# Nanobody design against HTH_17 from Tuwongella immobilis

The nanobody covers a mostly helical surface of HTH_17, where methionine, leucine and valine side chains lie among polar groups that offer hydrogen bonds. All structures and binding effects described here are computed, not measured.

Target sequence: MAKIAELKKPDEVPKLTLRCDELARAMGISVISVRRLVKNTDIPKVRLPGSRVIIFPLAEVQEWLSRQVTKGGEANG

Starting nanobody: QVQLVESGGGLVQAGGSLRLSCAASGYTGDVLAYGWFRQAPGKEREGVAAMNWLGGYTLYADSVKGRFTISRDKGKNTVYLQMDSLKPEDTATYYCAALGLDDNSGLTQHWGQGTQVTVSS

Folding the sequences together gives this model.
Amino acid sequence: MAKIAELKKPDEVPKLTLRCDELARAMGISVISVRRLVKNTDIPKVRLPGSRVIIFPLAEVQEWLSRQVTKGGEANG
Amino acid sequence: QVQLVESGGGLVQAGGSLRLSCAASGYTGDVLAYGWFRQAPGKEREGVAAMNWLGGYTLYADSVKGRFTISRDKGKNTVYLQMDSLKPEDTATYYCAALGLDDNSGLTQHWGQGTQVTVSS
Repeated sequence: MAKIAELKKPDEVPKLTLRCDELARAMGISVISVRRLVKNTDIPKVRLPGSRVIIFPLAEVQEWLSRQVTKGGEANG
Repeated sequence: QVQLVESGGGLVQAGGSLRLSCAASGYTGDVLAYGWFRQAPGKEREGVAAMNWLGGYTLYADSVKGRFTISRDKGKNTVYLQMDSLKPEDTATYYCAALGLDDNSGLTQHWGQGTQVTVSS
């Protein structure tokens, strides 16, 4: 994997977090697609102890998506 | 079908500038992230710049930081790489990449055919 410049850590201010439907709306994809991303990838998420609720820290999701494209290190044949 | 069409490559003198463009078409959903890569003969392909669908968290290779700028056109699925202060070591084939959804795993990456950038001393 090619080396990419370091990203800043998230600030200490409160992070914007999104529920599944809010993330889907922000990304322009379906809720079903977000659920598939949760199942099949390591998309950043937080599951609160003792809760069925999953929340998504928007800043970390943005960083993760930028990094996902950099992981494609080989050209299509 | 998804296609990425690159343009803007060419021959330029050291210290010069080029702007690469990559137009994405055939998507049924939004492109979630864009990237630029390059590969010089005899070297591994390396990531040059990346951005997500909101335009935040731009990433740059250390070797191009401060000289190259990734950007996108909000109304089109088009991404750009502005390359300033070019050096001979920037000579490479440059590839555009786009990350979108697939039917099964949620993410798939598509690549352009590449455009040659040659920087002469």

Numbering is sequential along each chain, with no antibody scheme. Mutations are always in the binder, and each step is compared with the parent, the best design so far.

## Step 1: Leu54Val + Leu99Phe

When you put Leu54Val + Leu99Phe into the binder, predicted affinity falls. In the parent, CDR2 Leu54 rests on target Gln62, while CDR3 Leu99 grazes target Leu65, Gln68 and Val69. Valine shortens one side chain and phenylalanine enlarges the other, but the variant has no reliable pose to show which matters.

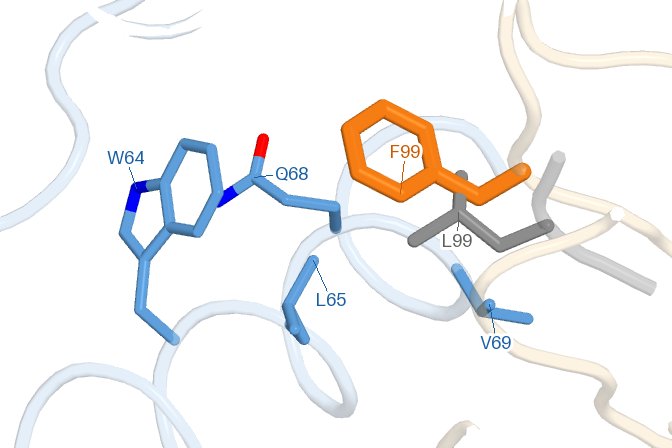
Leu99Phe near target Leu65, Gln68 and Val69, with the old side chain gray, the new one orange and target residues blue. In every panel, a dashed line is a polar contact in that particular model; the discussion ignores those that don't recur across predictions.

## Step 2: Asn52Thr + Tyr57Met

Asn52Thr + Tyr57Met, placed in the parent, shifts modelled binding unfavorably. Binder Asn52 hydrogen-bonds to the side chain and backbone of target Gln62, and binder Tyr57 lies against target Ala59, Gln62 and Glu63. Removing the amide and the ring may loosen CDR2's hold on this helix, though the variant's placement is uncertain.

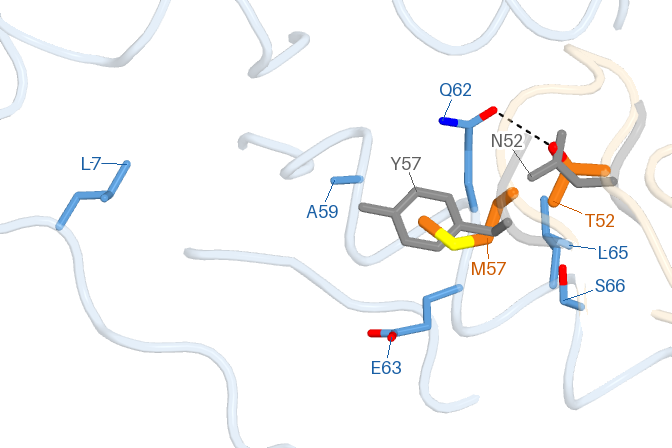
Asn52Thr + Tyr57Met beside target Ala59, Gln62, Glu63 and Ser66.

## Step 3: Asn52His + Trp53Met + Gln109Met

In our computational screen, Asn52His + Trp53Met + Gln109Met is predicted to strengthen binding, and it becomes the parent. Binder His52 keeps the hydrogen bond to the target's Gln62 backbone, loses those to the Gln62 side chain and Ser66, and adds contact with Leu65. Binder Met53 retains only target Met27 among tryptophan's partners. Binder Met109 gives up a hydrogen bond to the target's Val69 backbone and lies against Val69 and Gly72.

The whole pose shifts, and CDR1 Asp30 gains a hydrogen bond to target Ser33 and a salt bridge with target Arg36. This reseating may outweigh the lost bonds, but no single mutation can be credited.

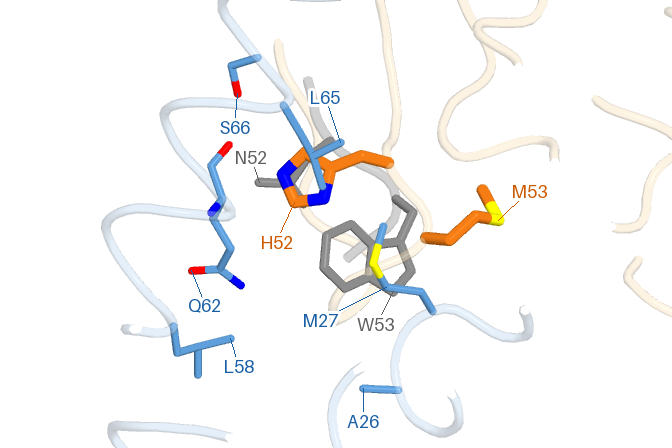
Asn52His + Trp53Met with target Ala26, Met27, Gln62 and Leu65.

## Step 4: Leu99Glu + Met109Leu

For Leu99Glu + Met109Leu, the computed binding verdict is strongly unfavorable. The parent's Leu99 and Met109 both touch target Val69. Glutamate would bring a charge to this nonpolar contact, probably at a cost in lost hydration, and leucine lacks methionine's reach. No dependable pose confirms either idea.

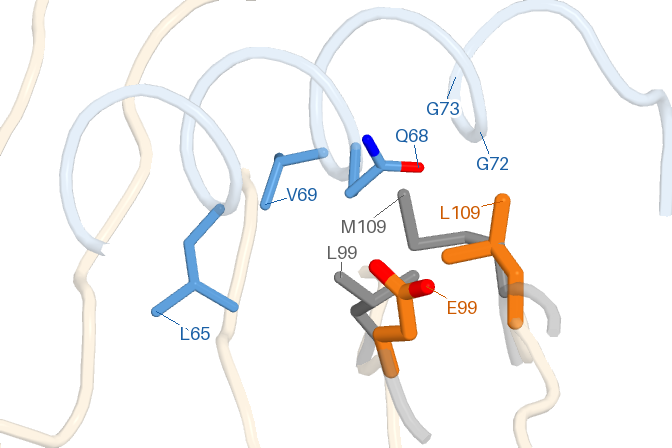
Leu99Glu + Met109Leu laid onto the parent's pose, near target Gln68, Val69 and Gly72.

## Step 5: Asp30Thr + Leu59Gln + Met109Ile

With Asp30Thr + Leu59Gln + Met109Ile in the binder, predicted affinity falls sharply. Threonine cannot reproduce binder Asp30's salt bridge with target Arg36. Glutamine replaces a leucine resting on target Ser66, and isoleucine puts a branched chain where methionine meets target Val69 and Gly72. The variant cannot be placed reliably, and any of these could contribute.

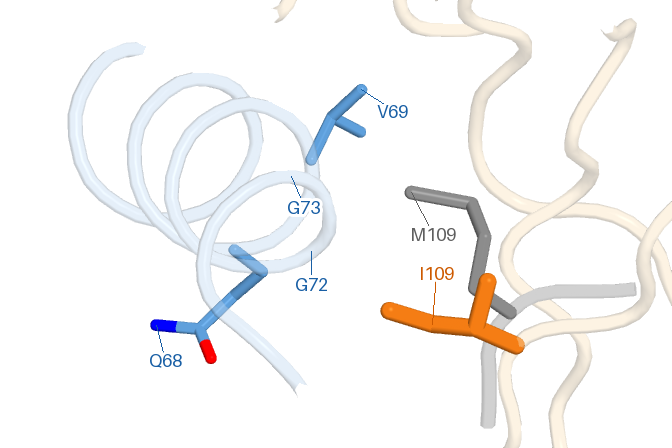
Met109Ile near target Val69 and Gly72.

## Step 6: Thr28Ile + Thr108Ile

Placing Thr28Ile + Thr108Ile in the parent shifts predicted binding favorably, and both are carried forward. Neither position touches the target consistently, before or after. Binder Asp30 trades its salt bridge with target Arg36 for contact with target Ile29 and hydrogen bonds to the backbone and side chain of target Ser30. An indirect effect on loop shape is possible, but direct contacts do not explain the gain.

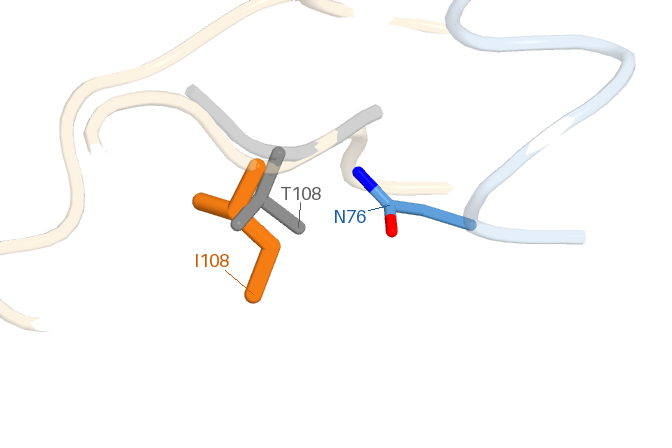
Thr108Ile with target Asn76.

## Step 7: Asp30Val + Tyr34Met

Our screen predicts that Asp30Val + Tyr34Met weakens binding greatly. Valine's side chain cannot accept the hydrogen bonds that binder Asp30 receives from target Ser30 and Ser33, while binder Tyr34 only brushes target Val69. The lost carboxylate is a plausible cause, but it is not tested alone and the new pose is unresolved.

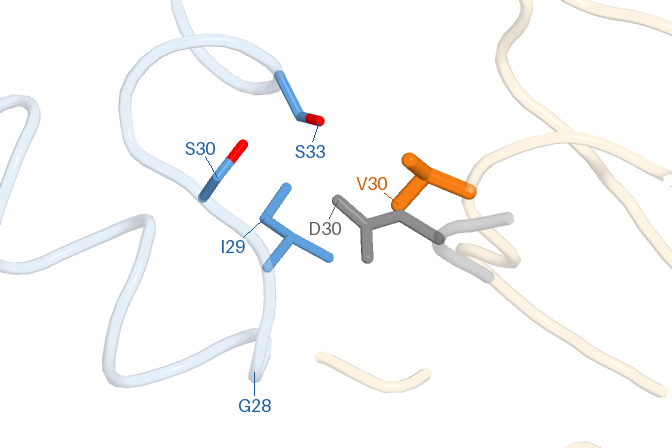
Asp30Val beside target Ile29, Ser30 and Ser33.

## Step 8: His52Asp + Gly106Asn + Leu107Ser

Looking at His52Asp + Gly106Asn + Leu107Ser, the predicted verdict is strongly unfavorable. Binder Leu107 nestles against target Thr41, Trp64 and Gln68, whereas neither the new Ser107 nor Asn106 makes lasting contact. Binder Asp52 still hydrogen-bonds to target Gln62, now at its side chain, but binder Asp30 lets go of target Ser30. Losing leucine's nonpolar bulk probably contributes.

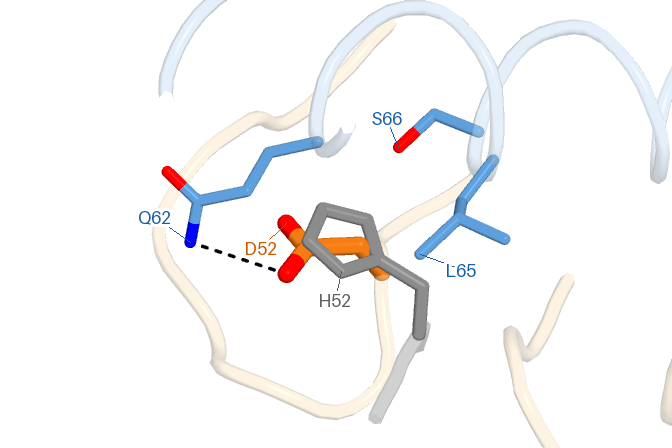
His52Asp with target Gln62, Leu65 and Ser66.

## Step 9: Met53Leu + Tyr57Trp

When you introduce Met53Leu + Tyr57Trp, computed affinity drops. Binder Leu53 only skims target Ala26 and Met27, where methionine sits against Met27. Binder Trp57 leaves target Gln62 and hydrogen-bonds to target Ser66. That bond apparently does not repay the losses, which include binder Ala33 and Ala50 parting from target Val69.

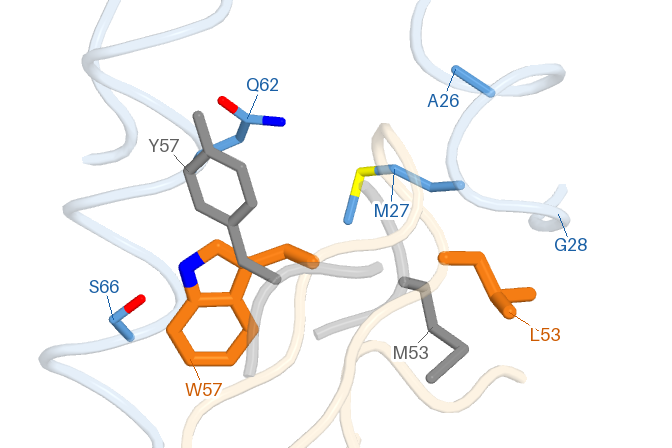
Met53Leu + Tyr57Trp near target Met27, Gln62 and Ser66.

## Step 10: Asp30Ser + Leu32Lys

Asp30Ser + Leu32Lys, added to the parent, shifts modelled binding very unfavorably. Binder Leu32 sits among target Met27, Leu37 and Leu65, a hydrophobic patch likely to suit lysine poorly. Serine may also be too short to maintain binder Asp30's hydrogen bonds. Both inferences rest on the parent, since the variant has no trustworthy pose.

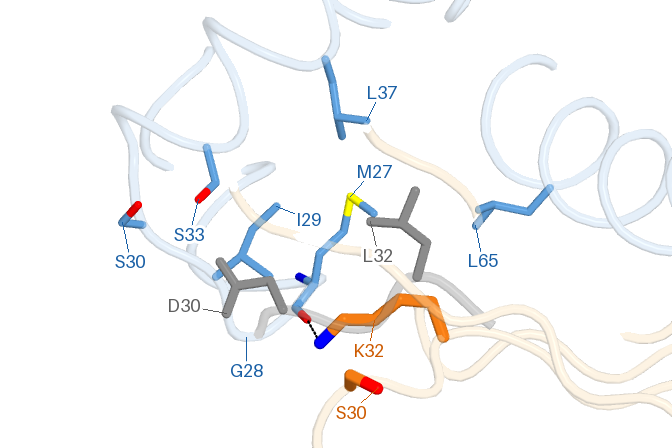
Asp30Ser + Leu32Lys with target Met27, Ser30, Ser33, Leu37 and Leu65.

## Step 11: Tyr57Arg + Asp102Tyr

In the screen, Tyr57Arg + Asp102Tyr is predicted to weaken binding substantially. Binder Arg57 stays on target Gln62 and even adds a hydrogen bond. Binder Tyr102 loses aspartate's faint contact with target Arg36 and Asn40, and binder Asp103 no longer bonds to Asn40. Removing negative charge near the target's arginine may hurt, though the contacts hardly explain so large a drop.

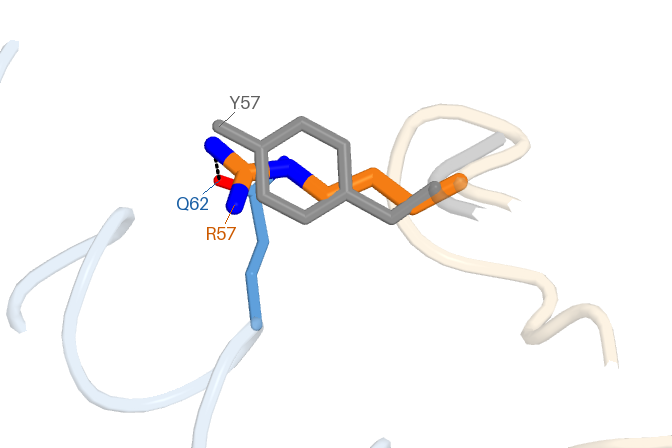
Tyr57Arg beside target Gln62.

## Step 12: Leu59Met + Asp102Phe

For Leu59Met + Asp102Phe, the modelled binding verdict is unfavorable. Binder Met59 keeps target Ser66 and also reaches Val69, while binder Phe102 only grazes target Arg36. Binder Asp30 regains its salt bridge with that arginine but loses target Ile29 and Ser30. This exchange, or again the missing charge at binder position 102, may outweigh the added packing.

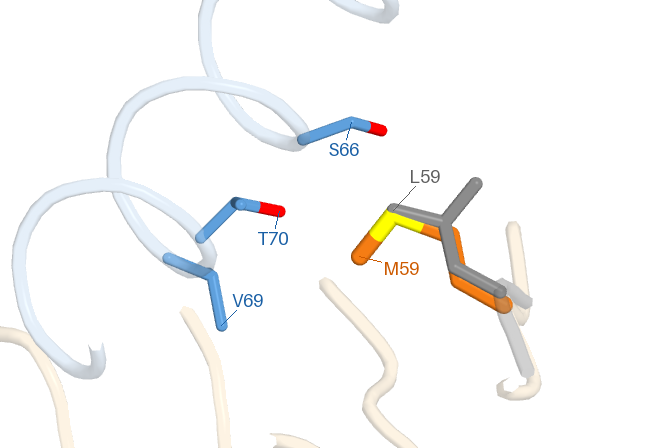
Leu59Met near target Ser66 and Val69.

## Step 13: Met53Val + Tyr57Leu

Putting Met53Val + Tyr57Leu into the binder lowers expected affinity. Binder Val53 still meets target Met27, and binder Leu57 still meets target Gln62. The unchanged partners leave the result unexplained, although smaller side chains may cover them less fully.

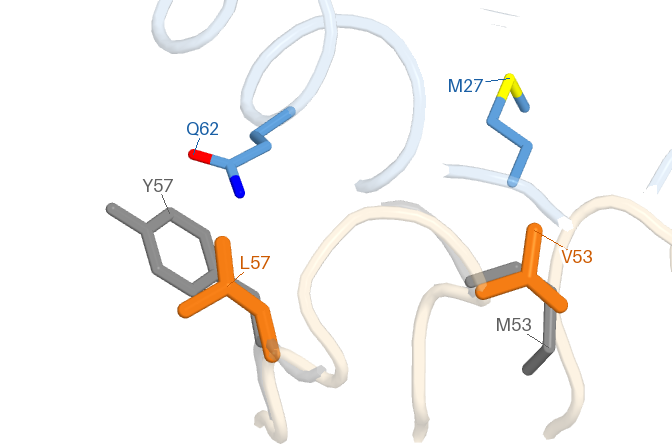
Met53Val + Tyr57Leu with target Met27 and Gln62.

## Step 14: Asp30Glu + Gly35Asp + Leu99Lys

In the parent, Asp30Glu + Gly35Asp + Leu99Lys shifts predicted binding far in the unfavorable direction. Binder Glu30 keeps bonds to target Ser33 and the Ser30 backbone but loses the Ser30 side chain. Binder Lys99 bonds to the target's Leu65 backbone, and binder Asp35 just reaches target Val69. Placing charges beside these nonpolar residues may cost more than the new bond returns.

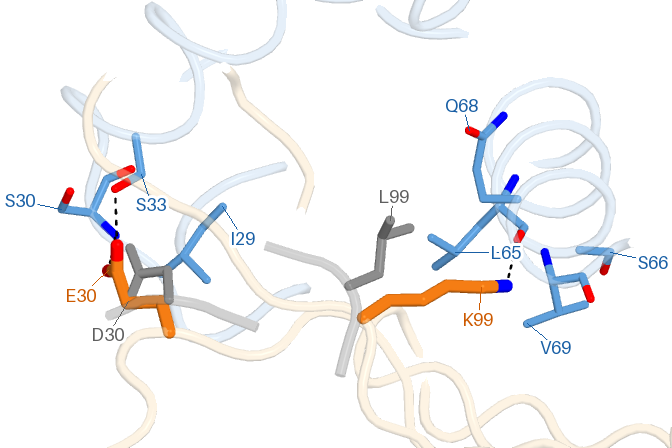
Asp30Glu + Leu99Lys with target Ser30, Ser33, Leu65 and Gln68.

## Step 15: His52Ser + Leu107Pro

Our screen predicts much weaker binding for His52Ser + Leu107Pro. Binder Ser52 touches only target Leu65, losing histidine's bond to the target's Gln62 backbone. Binder Pro107 keeps target Thr41 but no longer reaches Trp64 or Gln68. Both replacements seem too short for their sites, and proline may also distort CDR3, where Asp103 loses its bond to target Asn40.

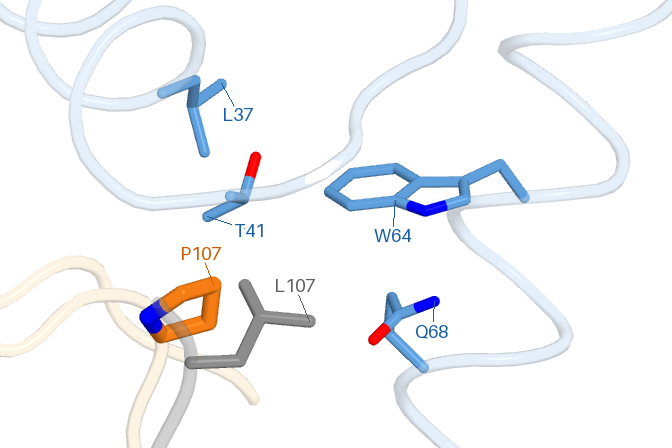
Leu107Pro near target Thr41, Trp64 and Gln68.

## Step 16: Tyr34Trp + Leu54Pro

Looking at Tyr34Trp + Leu54Pro, the computed verdict is favorable, and both are kept. Binder Trp34, like tyrosine, only brushes target Val69. The parent's Leu54 contacts target Leu23, Met27, Leu58, Val61, Gln62 and Leu65, with a backbone hydrogen bond to Gln62. Proline instead rests on target Met27 and Gly28, while binder Met53 spreads onto target Ala26 and Gln62.

Position 54 thus touches less of the target, so contacts alone do not account for the gain. Proline may stiffen CDR2, or tryptophan may improve packing within the nanobody.

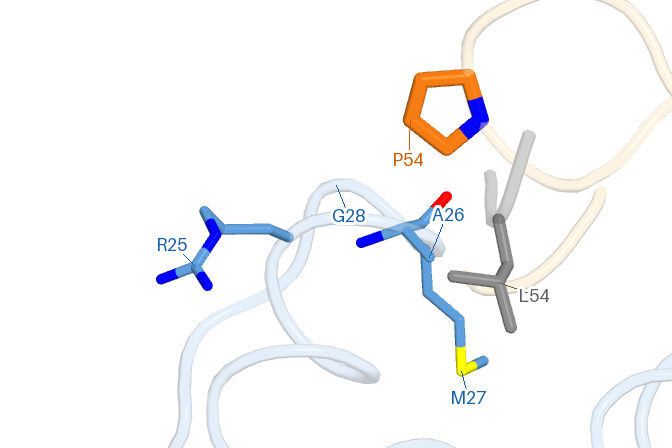
Leu54Pro, with the old binder laid onto the new pose, near target Ala26, Met27 and Gly28.

## The resulting design

The step 16 design is the best overall and is predicted to bind far better than the start. It carries Thr28Ile + Tyr34Trp + Asn52His + Trp53Met + Leu54Pro + Thr108Ile + Gln109Met.

Final nanobody: QVQLVESGGGLVQAGGSLRLSCAASGYIGDVLAWGWFRQAPGKEREGVAAMHMPGGYTLYADSVKGRFTISRDKGKNTVYLQMDSLKPEDTATYYCAALGLDDNSGLIMHWGQGTQVTVSS

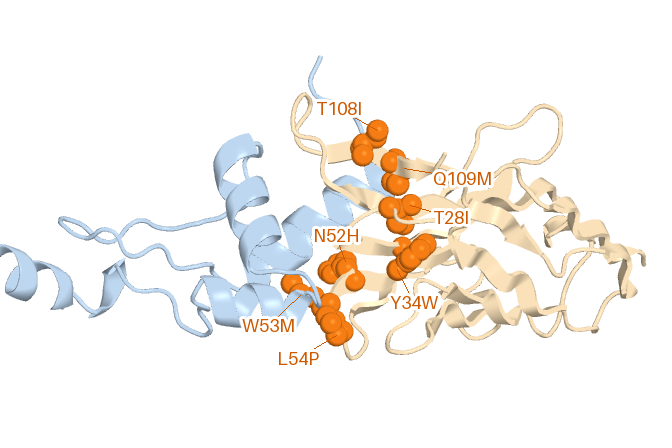
The final complex, with the target pale blue, the binder pale orange and side chains that differ from the start as orange spheres.

## What this target wants from a binder

Every step combines mutations, so preferences at single positions are inferred. The predictions favor nonpolar side chains across much of the site: binder Leu32 on target Ile29 and Leu37, binder Met53 and Pro54 on target Met27, binder Leu99 and Met109 on target Val69, and binder Leu107 on target Thr41, Trp64 and Gln68.

They also favor closely fitted polar partners. Binder Asp30 bonds to target Ser30 and Ser33, binder His52 bonds to target Gln62 and Ser66 with binder Tyr57 alongside, and binder Asp103 engages target Arg36 and Asn40.

The changes to avoid, on these predictions, are charges at binder positions 32, 35 and 99, shorter side chains at 107, aromatic rings in place of Asp102, and replacement of Asp30 or Tyr57.